A glutamate on a helix of the endoribonuclease YbeY, from the Microgenomates group, lay at the heart of the site, where tyrosine, threonine and lysine side chains of a nanobody converged on it. Around it the target offered more acidic residues, patches of hydrophobic surface and neighbouring histidines.

The target sequence was: MLNVLFKTDSHYTVNRPRVRAAISVVLTERKVKGDMEISVIIVGDRMMKSLNKKYRKLDKTTDVLSFPLHDTNYTTPFVDPPDGFLRLGDIVISYPCAVEEAGEENVFVDDKIDELVSHATLHLLGFHHEE

The starting nanobody was: EVQLVESGGGVVQPGGSLRLSCAASGFIFRIGPMYWYRQAAGIERELIASISSAGGARYADSVKGRFTISRDNSENTMYLQMNSLRAEDTGLYYCVKTVYEDYDPSDREKVWGQGTLVTVSS

Predicted complex (target, then binder):
Amino acid sequence: MLNVLFKTDSHYTVNRPRVRAAISVVLTERKVKGDMEISVIIVGDRMMKSLNKKYRKLDKTTDVLSFPLHDTNYTTPFVDPPDGFLRLGDIVISYPCAVEEAGEENVFVDDKIDELVSHATLHLLGFHHEE
Amino acid sequence: EVQLVESGGGVVQPGGSLRLSCAASGFIFRIGPMYWYRQAAGIERELIASISSAGGARYADSVKGRFTISRDNSENTMYLQMNSLRAEDTGLYYCVKTVYEDYDPSDREKVWGQGTLVTVSS
Repeated sequence: MLNVLFKTDSHYTVNRPRVRAAISVVLTERKVKGDMEISVIIVGDRMMKSLNKKYRKLDKTTDVLSFPLHDTNYTTPFVDPPDGFLRLGDIVISYPCAVEEAGEENVFVDDKIDELVSHATLHLLGFHHEE
Repeated sequence: EVQLVESGGGVVQPGGSLRLSCAASGFIFRIGPMYWYRQAAGIERELIASISSAGGARYADSVKGRFTISRDNSENTMYLQMNSLRAEDTGLYYCVKTVYEDYDPSDREKVWGQGTLVTVSS
């Protein structure tokens, strides 16, 4: 079962069913099994620039960041999730960047968000599957 | 190697039909949306259809009701069924996909096919 937690600024609209489906396809294709949880956070450019500066030391906005929630070195032994869900991490998307990129690339905004979410999910899985 | 190869273009009379195919290789086809664009001579490329990984389709108003996008994940192929073709549908038709080159989500590449020519003439 896939649980997607959305946190969006009130004036940003995202097609939540499409985002859930995009993440589900990635997990299925990569043969990830079990109950999974991912957070999808939609922000503006001020917050994204702040996050990118804090965590990547880049004083600029970006379209998407991903953050794993557990130890990425895989030396941490078994962690028993309290509700049986494995929490893969957070995906943070700048809605204004997504709109700008969709306009530049001549795609729908929902298509762009699908691209960003799909690729960010692959990135989270890379952190969880690297040895 | 990432590749997209279109086929199925040709010459057709107004009101006719064509089915375009886009064969993909070198990446995981099922992940992310795919797109059809067209370009008539002297005009900028136009997005005409997109299809989500789950099969949800969106269309430009200019083709809505006449064109149908689909994907076959078992054959790594996307299709565009074009019905009720008009002279203004003439152009090069491209399939397009964004792919990862590595595990960095900011490091993405948009891959274009070579295009397949559709000519609608009486």

All structures and changes in binding were computed, not measured, and reflect how a structure prediction model rated each variant's interface. Residues are numbered sequentially along each chain, without an antibody numbering scheme.

The glutamate, target E115, formed hydrogen bonds with binder Y35 and T98 and a salt bridge with binder K110. To one side, the nanobody's CDR1 loop lay against the target helix carrying V25, V26 and E29. Framework residues Y37 and L47 met the target loop around N106, CDR2 reached target R18, F108 and D110, and CDR3 covered the region around target H119 and H123. This nanobody served as the first working design.

The first variant was S53→K + R108→Y. In CDR2, S53 had rested against target V25, while R108 in CDR3 had formed a salt bridge with target D63 and lain against H119. The variant was predicted to bind far more weakly and was dropped. No reliable pose emerged from which to read new contacts. Tyrosine cannot replace arginine's charge, and lysine may have been too long for the space beside V25, but the two effects could not be separated.

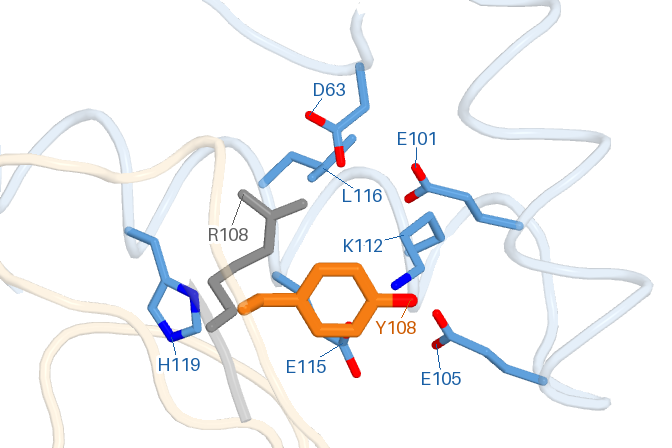
R108→Y is laid onto the earlier pose near target D63, E115 and H119, with the old side chain gray, the new one orange and target residues blue. Here and below, any dashes link polar atoms that lie close in one sampled model; the text counts only contacts that most of the models share.

P105→G replaced a CDR3 proline that had leaned on target H123. Predicted binding was weaker, and the proline stayed. The variant could not be placed with confidence. Proline restricts the backbone whereas glycine frees it, so the mutation may have cost both a small contact surface and some of the loop's shape.

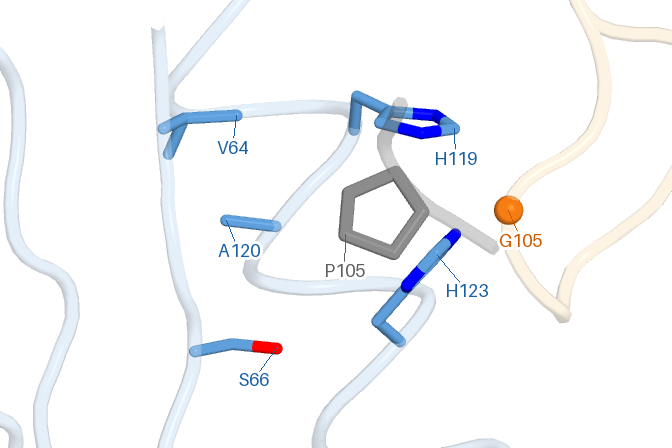
P105→G is shown with target V64, H119 and H123.

In I31→F + Y59→G, the CDR1 isoleucine had nestled among target V26, E29 and L122, and the CDR2 tyrosine had only grazed target F108. This pair was predicted to bind much more weakly and was set aside, with no dependable geometry to inspect. A rigid phenyl ring may have fitted poorly where a branched aliphatic chain had sat. Equally, removing the tyrosine ring may have loosened the nanobody's own structure.

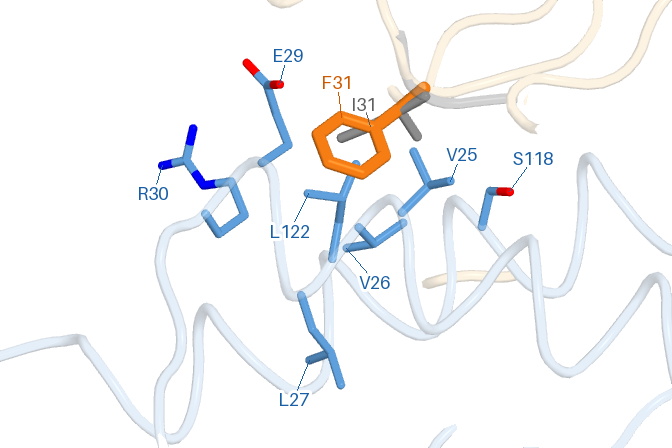
I31→F is overlaid on the earlier pose among target V26, E29 and L122.

E109→R reversed the charge of a CDR3 residue that had made no lasting contact with the target. The variant was predicted to bind far more tightly and became the working design. The arginine made no lasting contact either, so direct interactions did not explain the gain. One plausible cause was longer-range electrostatics, since a loop facing so many carboxylates should benefit from exchanging an acid for a base. A change in the loop's preferred shape was also possible.

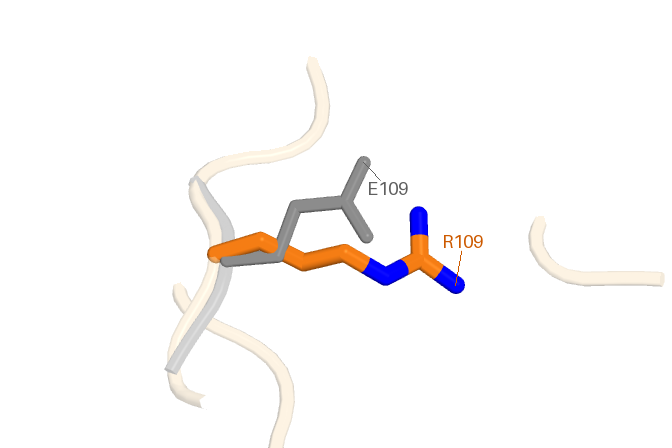
E109→R is shown with no target residue near enough to draw.

R58→L altered a CDR2 arginine that had lain against target F108 and paired with D110, close to the like charge of target R18. Modelled binding was far weaker, and the arginine was retained. No trustworthy pose was obtained. Leucine could in principle have packed against the aromatic ring and relieved the repulsion, which suggested that the lost salt bridge mattered more than either.

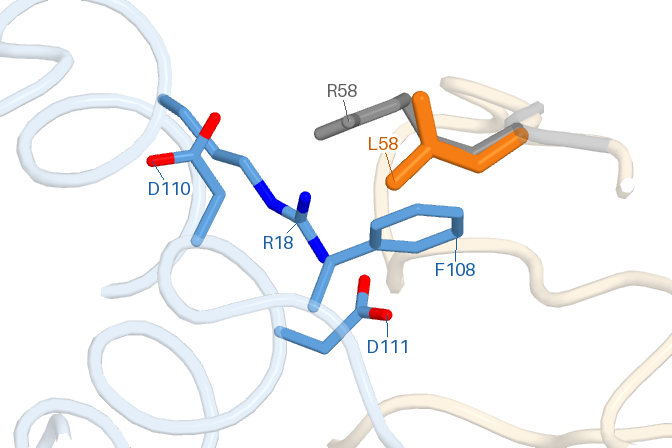
R58→L is superimposed on the earlier pose beside target R18, F108 and D110.

The next variant was S52→R + Y103→Q. Binder S52 in CDR2 had touched target R18, and Y103 in CDR3 had rested on target G126 and H129. It was predicted to bind more weakly and was not kept. The nanobody shifted, with Q103 packing against and hydrogen-bonding to target H123, and R52 lying against target R18. Repulsion between the arginines was a likely cost, although loss of the aromatic surface at 103 may also have contributed.

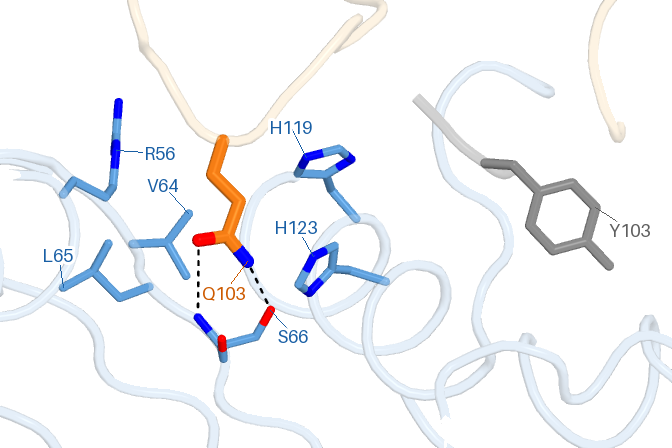
Y103→Q is shown near target V64, H119 and H123, with the earlier binder laid onto the new pose.

D104→G removed a CDR3 aspartate that had only brushed target H119. Tighter binding was predicted, and the mutation joined E109→R in the working design. Glycine made the same marginal contact, so the contacts offered no explanation. As at 109, shedding a negative charge near an acidic surface may have helped, or glycine may have let the loop turn more comfortably.

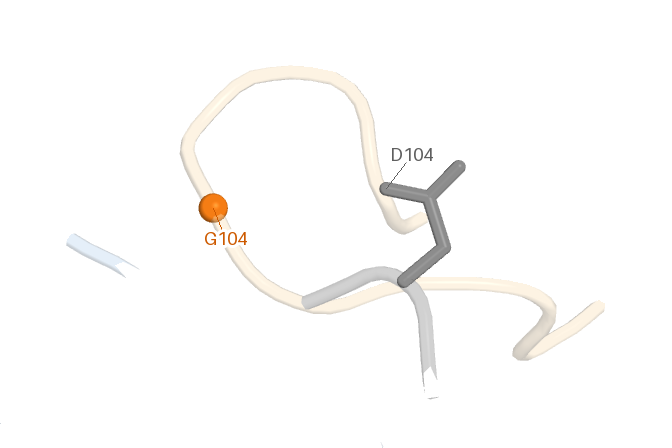
D104→G is shown with the earlier binder laid onto the new pose and no target residue close enough to draw.

R30→Q + R108→K changed two arginines. In CDR1, R30 had packed against target V25 and paired with E29. Binder R108 had paired with target D63 while both contacting and hydrogen-bonding to H119. The variant was expected to bind far more weakly and was discarded. Q30 scarcely reached its former partners, and K108 turned to form salt bridges with target E101 and E105 instead. Lysine thus kept the charge without reproducing the interactions of arginine's broad, flat guanidinium group, though the lost CDR1 salt bridge could also have accounted for the decline.

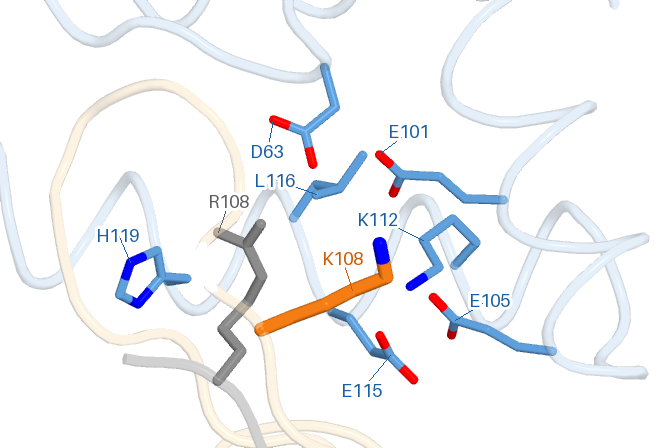
R108→K is shown among target D63, E101, E105 and H119.

I31→W + K110→Y introduced aromatic rings in two loops. Binder I31 had sat among target V26, E29 and L122, and K110 in CDR3 had bridged target E105 and E115, near the like charge of K112. The prediction was for much weaker binding, so the working design stood. The complex had no well-defined pose. Tryptophan may have crowded the hydrophobic patch, and tyrosine could not balance the target's carboxylates. Either might have been enough.

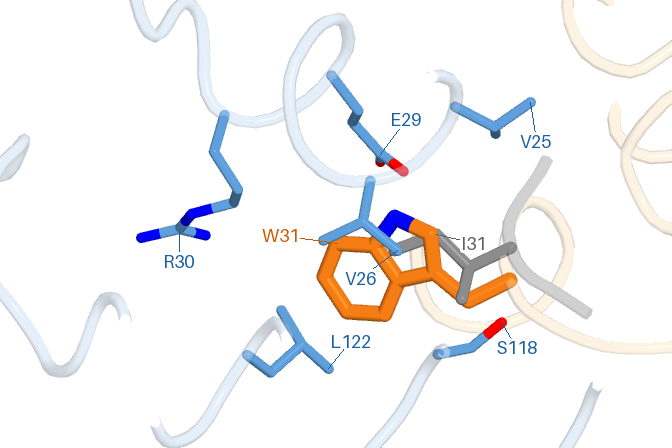
I31→W is shown beside target V26, E29 and L122.

In I28→Q + D107→S, the CDR1 isoleucine had lain against target E29, and the CDR3 aspartate had skimmed target H119. This variant was predicted to bind more tightly, and both mutations entered the working design. Q28 made no persistent contact, whereas S107 hydrogen-bonded to H119. Elsewhere, binder P33 gained packing against target D111, and binder K110 lost its packing against target E105. Removal of another CDR3 acid fitted the earlier pattern, but neither mutation was tested alone.

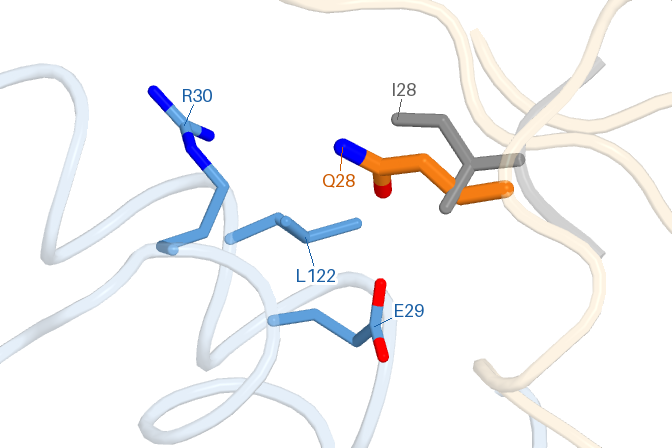
I28→Q is shown with target E29, R30 and L122.

R58→E + R108→Q followed. Binder R58 had engaged target F108 and D110, and binder R108 had held target D63 and H119 while lying near K112. Binding was predicted to be far weaker, and neither mutation was kept. E58 still touched F108 but now faced the like charges of target D110 and D111, while Q108 only grazed target K112, E115 and L116. Other contacts rearranged: binder I31 lost target L122, for example, and binder Y103 reached target R30 and L125. Turning one attraction into repulsion while deleting another probably outweighed the new contacts.

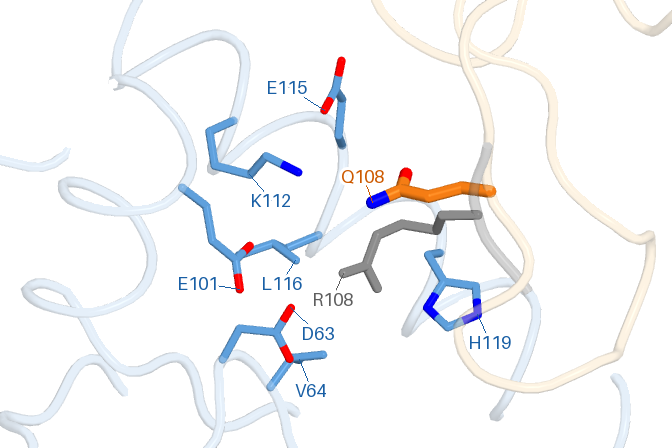
R108→Q is shown near target D63, K112, E115, L116 and H119.

R108→S changed only the arginine that had linked target D63 and H119. It too was predicted to bind far more weakly, leaving the working design unchanged. The short serine lost the salt bridge and hardly reached H119. This variant isolated the importance of R108, whose reach, charge and hydrogen bonding apparently more than repaid its closeness to target K112.

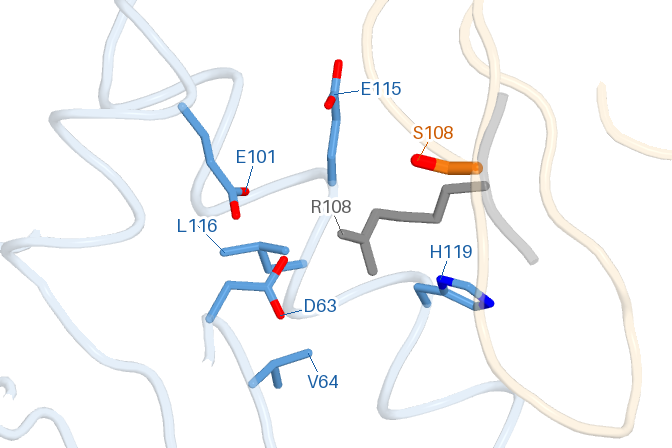
R108→S is shown with target D63, E115 and H119.

S107→A removed the hydroxyl from the serine that had hydrogen-bonded to target H119. Predicted binding was essentially unchanged, and serine was retained. Alanine packed against the histidine instead. The hydrogen bond therefore seemed dispensable, and any earlier benefit from D107→S may have owed more to losing the aspartate.

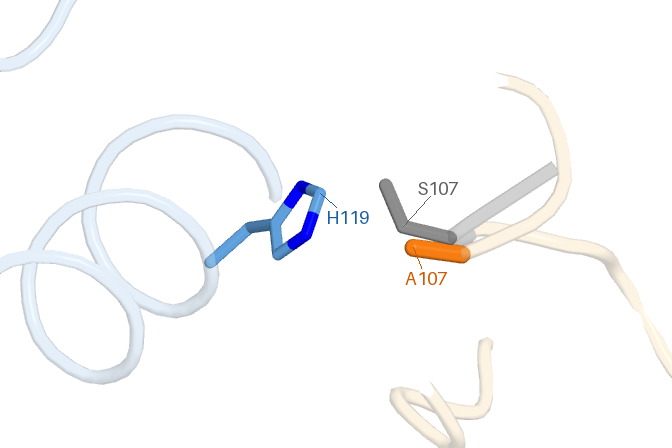
S107→A is shown beside target H119.

S52→Y enlarged the CDR2 serine that had touched target R18. The variant was computed to bind much more weakly and was dropped. The nanobody moved, bringing Y52 against target R87, outside the original site, while binder Y37 and Y100 lost their packing against target N106 and E115, respectively. Both large residues tried at 52 were accompanied by a shifted pose, suggesting that the original arrangement had little room there.

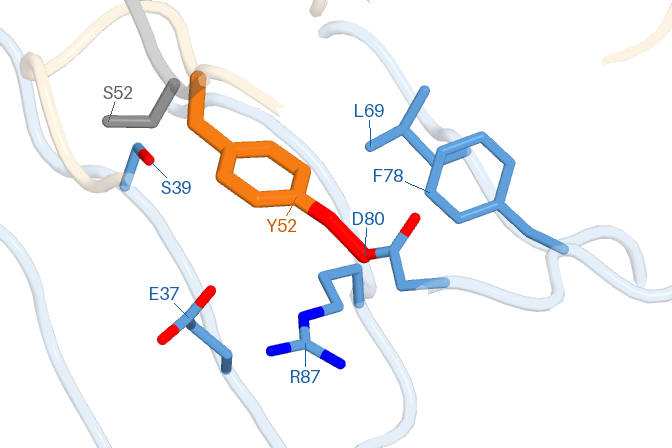
S52→Y is shown near target L69, F78 and R87, with the earlier binder laid onto the new pose.

In P33→D + S107→H, the CDR1 proline had lain against target D111, D114 and E115, and the serine had hydrogen-bonded to target H119. Far weaker binding was predicted, and the variant was set aside. In a displaced pose, D33 paired with target R87 near D90, and H107 had no stable partner. Binder I31 lost target V26, and binder Y37 lost target N106. An aspartate was probably repelled by the acidic cluster that had accommodated proline, although the bulkier histidine may have added to the loss.

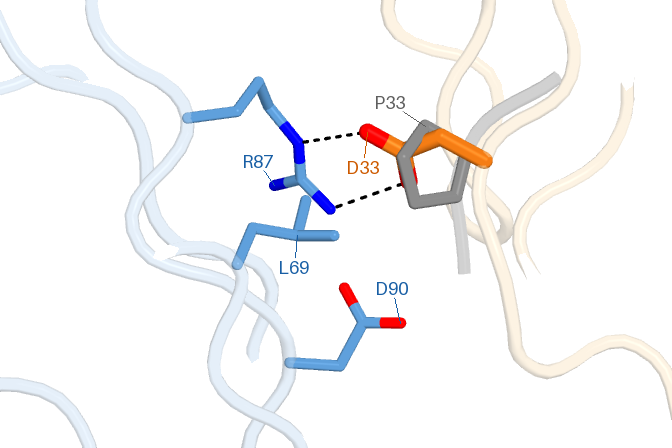
P33→D is shown with target L69, R87 and D90, with the earlier binder laid onto the new pose.

R58→K + S107→G replaced the arginine that had met target F108 and D110, along with the serine bonded to target H119. The variant was predicted to bind about as tightly as the working design, which was retained. K58 preserved both the packing against F108 and the salt bridge to D110, while G107 made only glancing contact with H119. Unless the two mutations offset each other, position 58 accepted either long, positive side chain, and 107 managed without one at all.

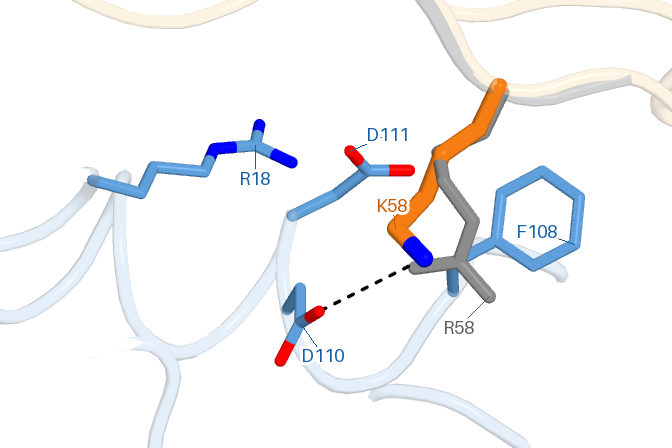
R58→K is shown among target R18, F108, D110 and D111.

The best design overall carried I28→Q + D104→G + D107→S + E109→R. It had a confidently modelled interface and was predicted to bind far more tightly than the starting nanobody.

Its sequence was: EVQLVESGGGVVQPGGSLRLSCAASGFQFRIGPMYWYRQAAGIERELIASISSAGGARYADSVKGRFTISRDNSENTMYLQMNSLRAEDTGLYYCVKTVYEDYGPSSRRKVWGQGTLVTVSS

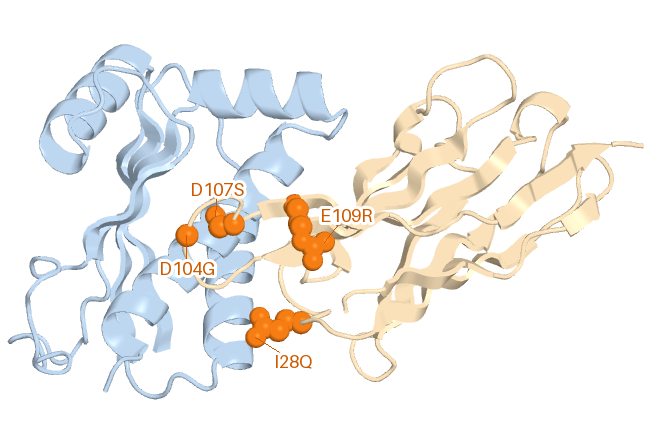
The final complex is shown with the target pale blue, the binder pale orange and the side chains that differ from the start as orange spheres.

The predictions favored a binder that met this acidic surface with well-placed positive charges. Arginine at 108 joined target D63 and H119, and no variant replacing it held up. Arginine or lysine suited position 58, against target F108 and D110. Binder R30 paired with target E29, and K110 with target E105 and E115, although each was changed only alongside another mutation. Binder Y35, T98 and Y100 around target E115, and Y37 and L47 on the target's N106 loop, supplied further contacts but were never varied.

Between the charges, the predictions favored compact residues: serine at 52, proline at 105, a small neutral residue at 107 and, on the evidence of paired mutations, isoleucine at 31 and proline at 33. They argued against bulk at 52 and loss of the positive charge at 58 or 108, and less certainly against aromatic rings at 31 or an acid at 33. Every predicted gain included removing an acid from CDR3 at a position with little or no target contact, so the favored binder kept its salt bridges intact while carrying less negative charge around them.